# Fitting a minibinder to ribosomal protein L30

A lone tyrosine stands out among the arginines and lysines of this site on 50S ribosomal protein L30 from Candidatus Rokubacteria bacterium. The binder is a helical miniprotein of 70 residues. All structures and binding effects described here are predicted, and nothing has been measured.

Target sequence: MPSRKLDERGAASRRPQAGAAATRLRVTLTRSLIGLKPNHVRTLRALGLRKVRATVSHADTPAIRGMLARVPYAIRVEEERQG

Starting binder: SAKELIKRIKSKMGDMVDPNWTLKDIFEEFDDVIKNLDEAKEMGYNGIDDLPEDAKELLKMAIAYIKANQ

Predicted structure:
Amino acid sequence: MPSRKLDERGAASRRPQAGAAATRLRVTLTRSLIGLKPNHVRTLRALGLRKVRATVSHADTPAIRGMLARVPYAIRVEEERQG
Amino acid sequence: SAKELIKRIKSKMGDMVDPNWTLKDIFEEFDDVIKNLDEAKEMGYNGIDDLPEDAKELLKMAIAYIKANQ
């Protein structure tokens, strides 16, 4: 079923629905929210990050990626296989 | 007491702290601020010198409390 990786160059980030578990993102807050810009704090709280070193799991979607891109300095993102 | 300290911190810091934070959460947040002051400034965090003076005093009290209770 998952023979989509024949040449391994095509769309590695665009996995076919066949045989793929949804990729999830484990996001860790690496900085305290104290003193950060208010709009960045709102973004981090919307992601579920409420205290330093908190870790949350999110679906890997463009909406989530866009939120993460707003605050790259305050987070660590790990891609999870198998969710 | 710990309850009085947390109440003072929440009152002085306003929305910079989460109202649901426990005392432990607050101490971990301030410990991170202290450890990363210079790096935080480069990343857009203003550091301790940009905090209001009463917030600086509360930070010093929180640190002293943590050291005394460890």

Each variant adds mutations to the template, meaning the best design so far. Mutations always refer to the binder.

## The binder's second helix and its flanking loops

What does D25E/V33Y/N36V/E39I do to the starting design?

Prediction: The variant comes out behind. Along helix 2, it lengthens an acid, adds an aromatic ring and makes two polar positions hydrophobic. Neither it nor the template docks reliably, so contacts cannot explain the result.

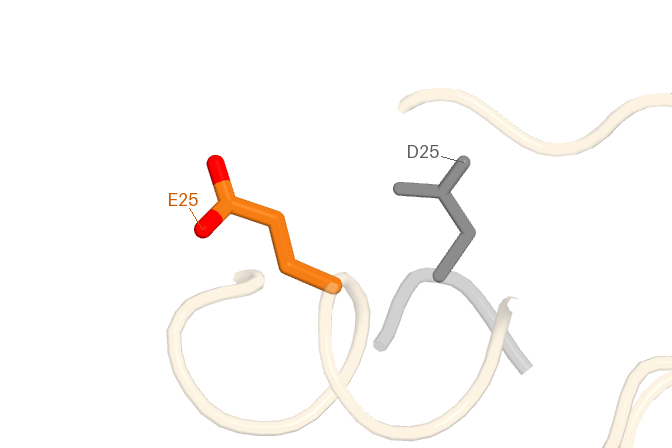
D25E, with the old side chain gray and the new one orange; target residues, blue in other close-ups, are too distant to appear. The close-ups each come from a single predicted structure, whose polar contacts are dashed; only those that persist from model to model count as bonds in the text.

How does V17K/D18E/D32L/M43Y fare?

Prediction: This set is expected to be harmful. The loop before helix 2 gains a positive charge and a longer acid, while the helix trades an acid for leucine and a methionine for tyrosine. The binder's placement remains uncertain.

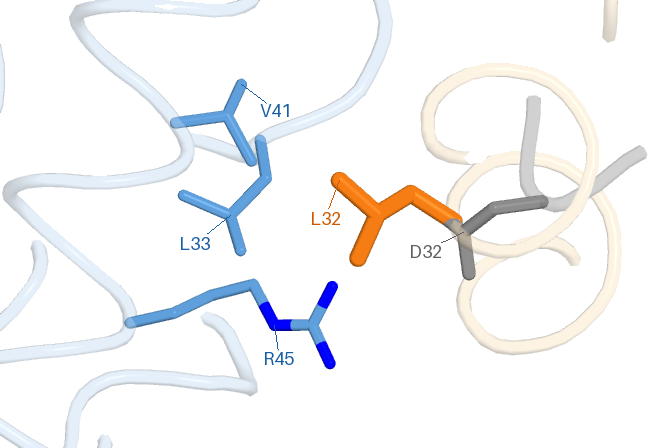
D32L with target residues L33, V41 and R45.

What about the shorter side chains of N36S/E39D?

Prediction: They come out behind. Both helix 2 positions keep their polar character but lose reach, and no trustworthy pose shows whether reach matters.

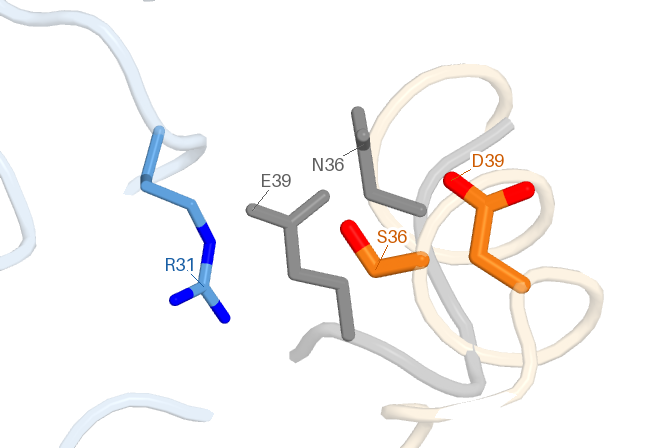
N36S and E39D with target R31.

Does W21M/K24E make a difference?

Prediction: The pair is predicted to be harmful. A flexible methionine replaces the loop tryptophan, and a charge on helix 2 turns negative. Extra negative charge might seem suited to a basic site, yet no clear docking emerges.

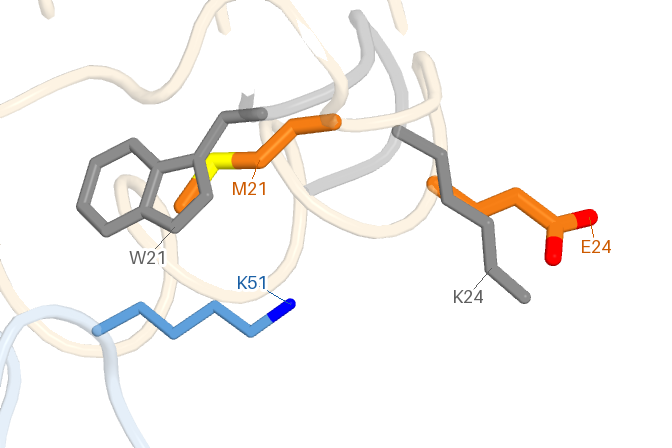
W21M and K24E with target K51.

What happens with M43R/Y45M?

Prediction: It is expected to be harmless, finishing about level with the template, which is retained. Helix 2 gains a positive charge near its end and the following loop loses a ring, still without a dependable pose.

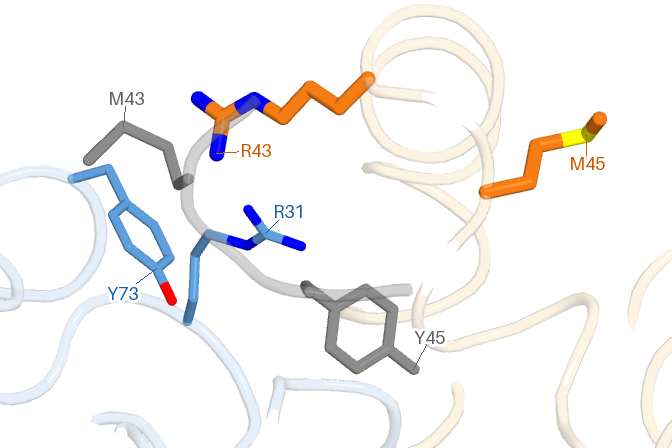
M43R and Y45M with target R31 and Y73.

How does D15Q/D18W/E29D/D32M compare?

Prediction: It falls behind the template. Two loop acids and one helix 2 acid disappear, and another is shortened. That could reduce attraction to a basic surface, though there are no reliable contacts to confirm it.

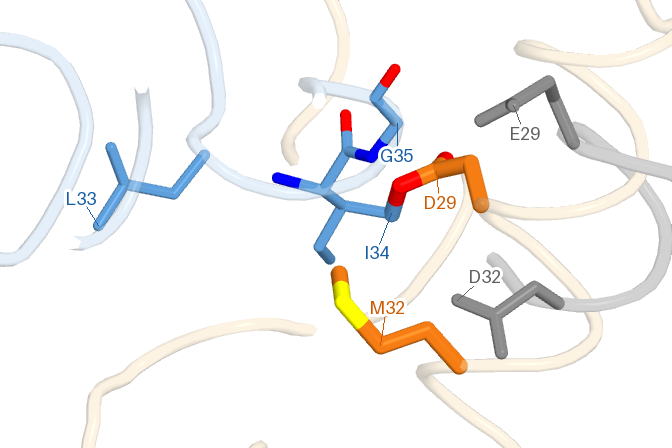
E29D and D32M with target L33, I34 and G35.

What if the loop before helix 2 takes D18Y/W21L?

Prediction: The change is expected to be harmful. The loop exchanges an acid for a ring at one position and a ring for leucine at another. Where it meets the target is unresolved.

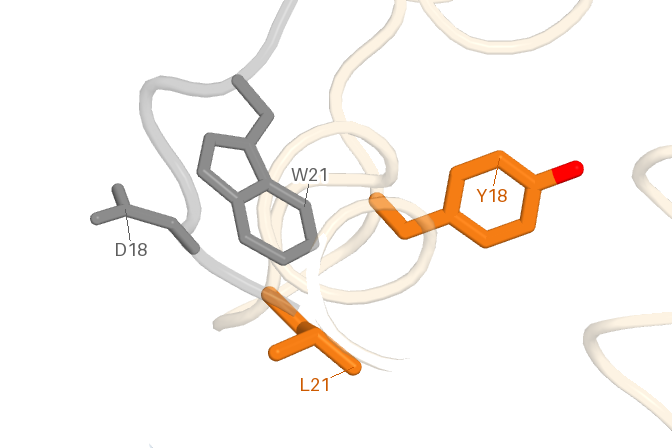
D18Y and W21L, with no target residue near enough to draw.

And D18Y/E28Q?

Prediction: This pairing comes out behind. The same loop tyrosine now accompanies a neutral amide on helix 2, removing two negative charges. The docking is too uncertain to separate their effects.

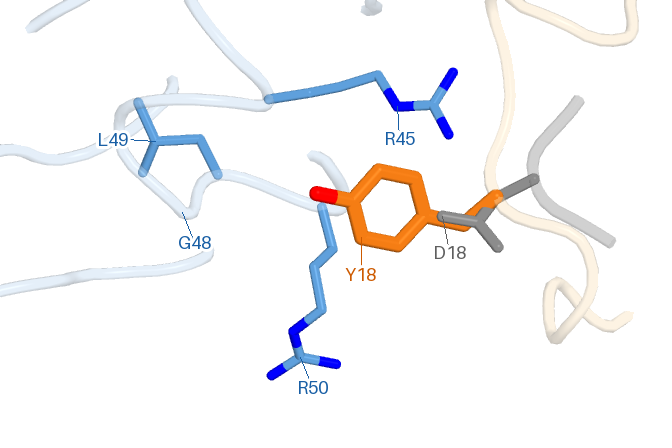
D18Y with target R45, G48, L49 and R50.

Where does D18Y/D25A/E28D/Y45W land?

Prediction: It lands behind, again without a settled pose. Helix 2 loses one acid and has another shortened, while both flanking loops gain bulk. Every variant containing D18Y trails the template, but none tests it alone.

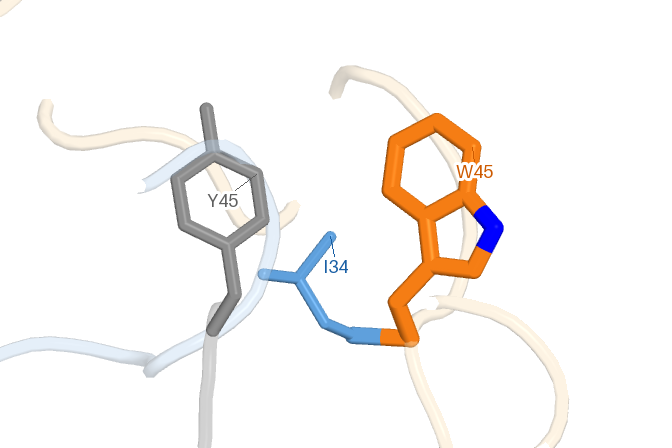
Y45W with target I34.

What is the effect of D18E/E29R/M43Y/Y45W?

Prediction: The computed effect is harmful. Alongside a longer acid and two bulkier aromatic residues, E29R reverses a charge on helix 2. Repulsion from the basic site is plausible, but remains a guess without a credible pose.

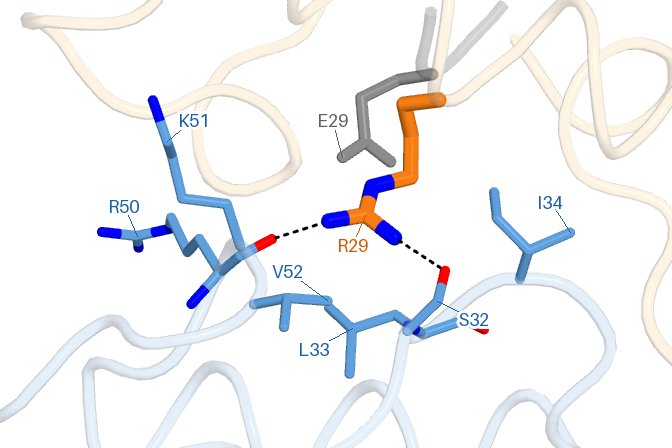
E29R with target S32, I34, R50, K51 and V52.

How does the binder take M13Q/D25L?

Prediction: The variant comes out behind, leaving the starting design as the template. A loop position becomes polar and a helix 2 acid becomes hydrophobic, with no firm contacts to interpret.

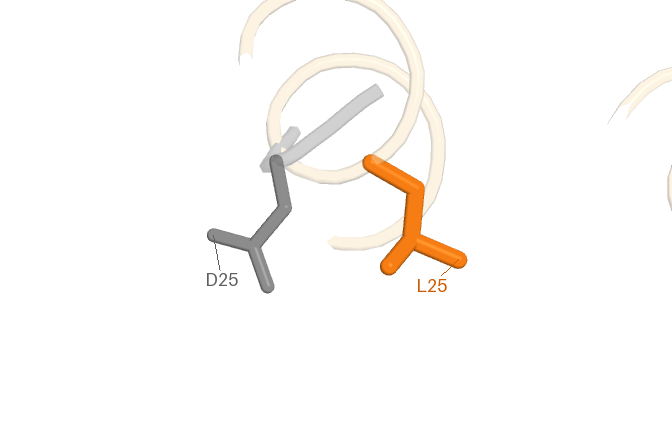
D25L, with no target residue close enough to show.

## The target's tyrosine and the neighboring loop

What comes of A40L/L51M?

Prediction: The pair is predicted to be helpful and becomes the template. The binder now has a defined pose, in which its L40, on helix 2, rests against target L36 and Y73. Leucine reaches farther than alanine, and its nonpolar branches suit both another leucine and a tyrosine ring.

Binder M51, in the loop after helix 2, makes no consistent contact with the target. A40L is therefore the likelier contributor, though the mutations are not tested separately.

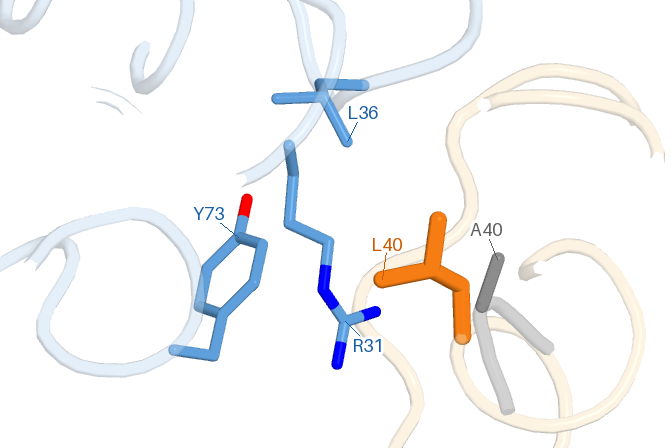
A40L with target R31, L36 and Y73.

How does this template respond to D18E/E29I/G47S/I48L?

Prediction: The variant comes out far behind, and the defined pose is lost. In the template, binder D18 forms a salt bridge from its loop to target R50. Binder E29, on helix 2, hydrogen-bonds to target S32 and the backbone of target V52, and lies against target K51. In the later loop, binder G47 and I48 both make backbone hydrogen bonds with target G35.

An isoleucine side chain cannot make glutamate's hydrogen bonds, so E29I is a reasonable suspect. The other mutations could also disturb the salt bridge or the loop's fit.

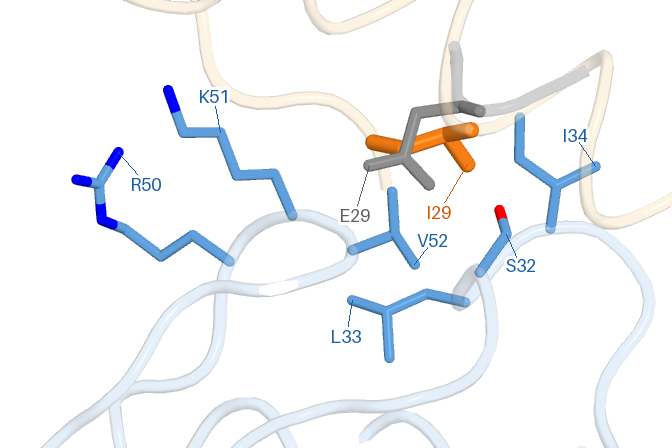
E29I with target S32, I34, R50, K51 and V52.

What follows from replacing two loop glycines in G14P/G47S?

Prediction: This variant comes out far ahead and is carried forward. Binder S47 keeps glycine's backbone bond with target G35, adds hydrogen bonds to the backbone of target G35 and L36, and touches target K37. Binder Y45 also gains a backbone bond with that lysine. A small hydroxyl is well suited to the exposed peptide groups of a loop.

Binder P14 only grazes target R45, as the glycine does, although proline may stiffen its loop. The contacts point toward serine without isolating it. G47S is also in the preceding variant, so any benefit evidently depends on the accompanying mutations.

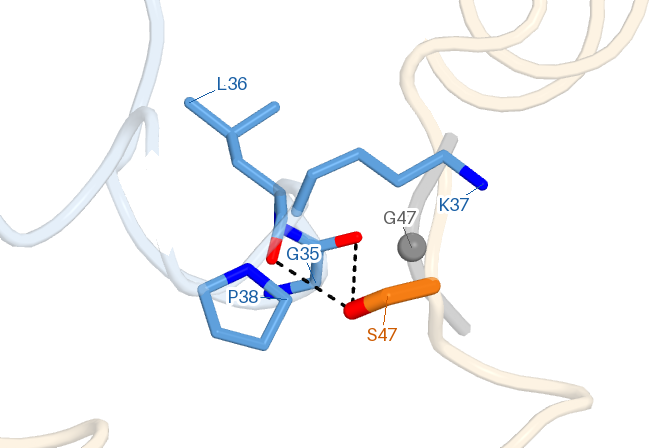
G47S with target G35, L36, K37 and P38.

## The target's basic stretch from R50 to R53

What does W21M/F27L/E28M/A55R bring?

Prediction: The set is expected to be helpful, and the template takes on all four mutations. In the loop, binder W21 lies against target I34 and K51 and hydrogen-bonds to the backbone of target R50; methionine retains only the K51 contact. On helix 2, binder E28 gives up a salt bridge with target R53, and methionine lies against that arginine instead. Binder positions 27 and 55, on helices 2 and 3, have no lasting target contact before or after.

Elsewhere, binder M16 meets target L33, binder M51 meets target G35, and binder N46 hydrogen-bonds to that glycine's backbone. Binder E39 loses its salt bridge with target R31. A closer fit along the target loop may outweigh the lost polar contacts, but no single mutation can be credited.

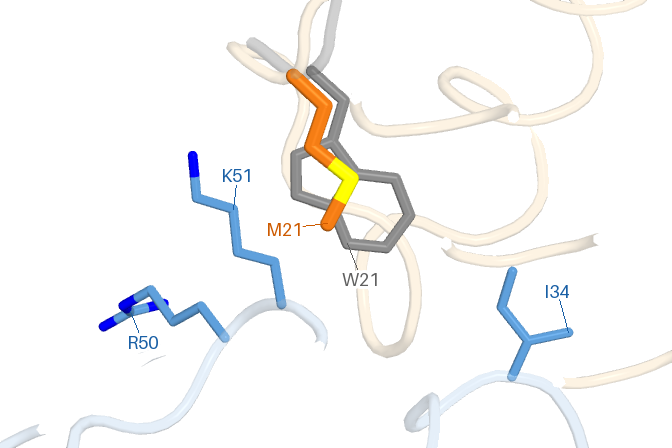
W21M with target I34, R50 and K51.

How does D15L/M28I/D32N/G44N turn out?

Prediction: It is predicted to be very harmful, and the docking becomes uncertain. In the template, binder D32 sits on helix 2 against target R31, S32 and V52, hydrogen-bonding to the serine's backbone. Asparagine has a similar shape but lacks the negative charge that suits this basic neighborhood. At binder position 28, branched isoleucine may follow target R53 less easily than methionine does.

In the loops, binder D15 bonds through its backbone to target R45, while binder G44 merely brushes target K37. Replacing either could change the loop's shape, so the blame may be shared.

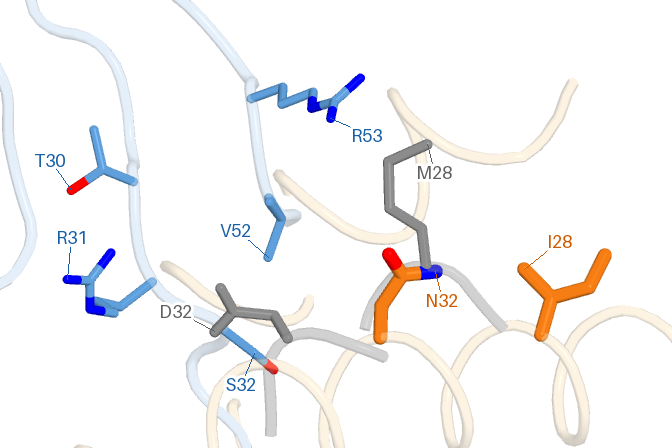
D32N and M28I with target T30, R31, S32, V52 and R53.

## Around the target's I34 and G35

What happens when two leucines change in L40R/L59H?

Prediction: The variant comes out behind. Binder position 40 leaves target Y73, and its arginine hydrogen-bonds to the backbone of target S32 and I34. On helix 3, binder H59 still touches target I34, but offers it a more polar partner than leucine.

Salt bridges appear from binder D18 to target R45 and from binder E39 to target R31, while binder N46 and M51 lose their hold on target G35. The added polar contacts apparently do not make up for poorer nonpolar packing and loop fit.

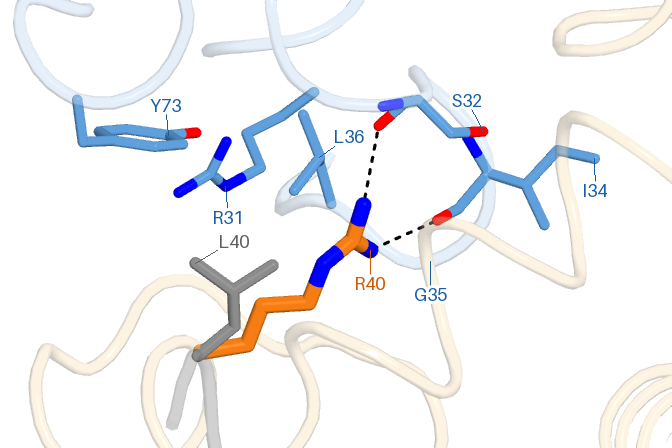
L40R with target R31, S32, I34, G35, L36 and Y73.

What does F30V/M51Y do?

Prediction: The pair is expected to be strongly harmful, leaving no reliable pose. In the template, binder F30 on helix 2 presses against target I34, and binder M51 reaches target G35 from its loop. The smaller valine may leave a gap beside the isoleucine, and a rigid tyrosine may crowd the glycine. Either or both could explain the loss.

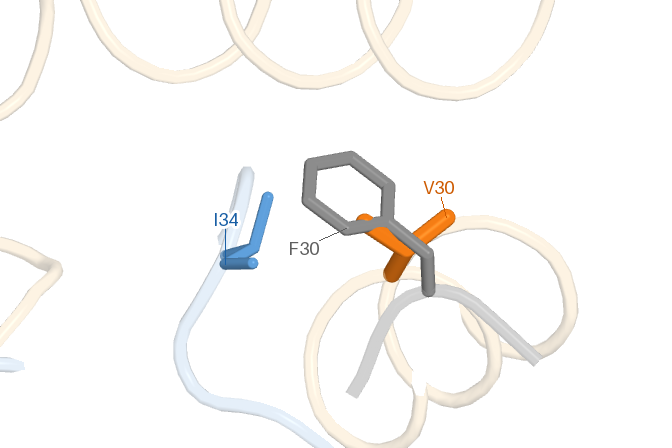
F30V with target I34.

## The whole interface

The best design overall carries G14P/W21M/F27L/E28M/A40L/G47S/L51M/A55R. It comes out far ahead of the starting binder in the prediction, and its interface is modelled with confidence.

Final binder: SAKELIKRIKSKMPDMVDPNMTLKDILMEFDDVIKNLDELKEMGYNSIDDMPEDRKELLKMAIAYIKANQ

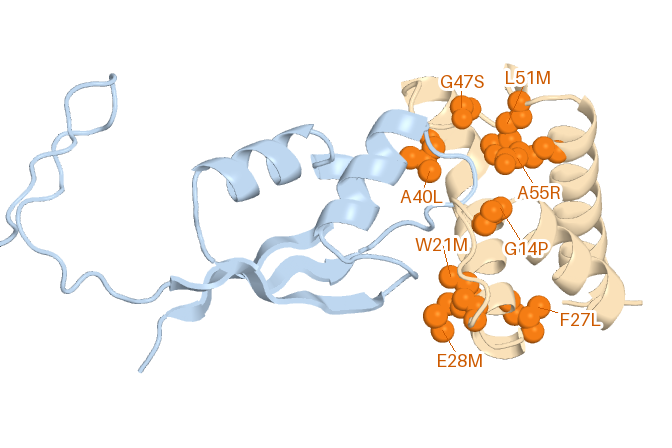
The final complex, with the target pale blue, the binder pale orange and side chains that differ from the start as orange spheres.

The predictions favor a binder that closely follows the target loop from S32 to K37. Target I34 takes a nonpolar surround, supplied by binder M16, V17, F30, V33 and L59, while target Y73 is met by binder L40 and Y45. The target backbone from G35 to K37 takes hydrogen bonds from binder positions 45 to 47, with a small hydroxyl at 47 and a flexible methionine nearby at 51.

Acids appear most useful where they have specific partners: binder E29 and D32 at target S32 and V52, and binder D25 at target K51. Methionines at binder positions 21 and 28 can lie along the target's long basic side chains.

Although every mutation is tested in company, the predictions argue against removing the acids at binder positions 29 and 32, shrinking its F30, placing a ring at 51, or making its L40 and L59 polar. Even on this positively charged site, they favor keeping the fit around target I34 and G35 over adding salt bridges at its expense.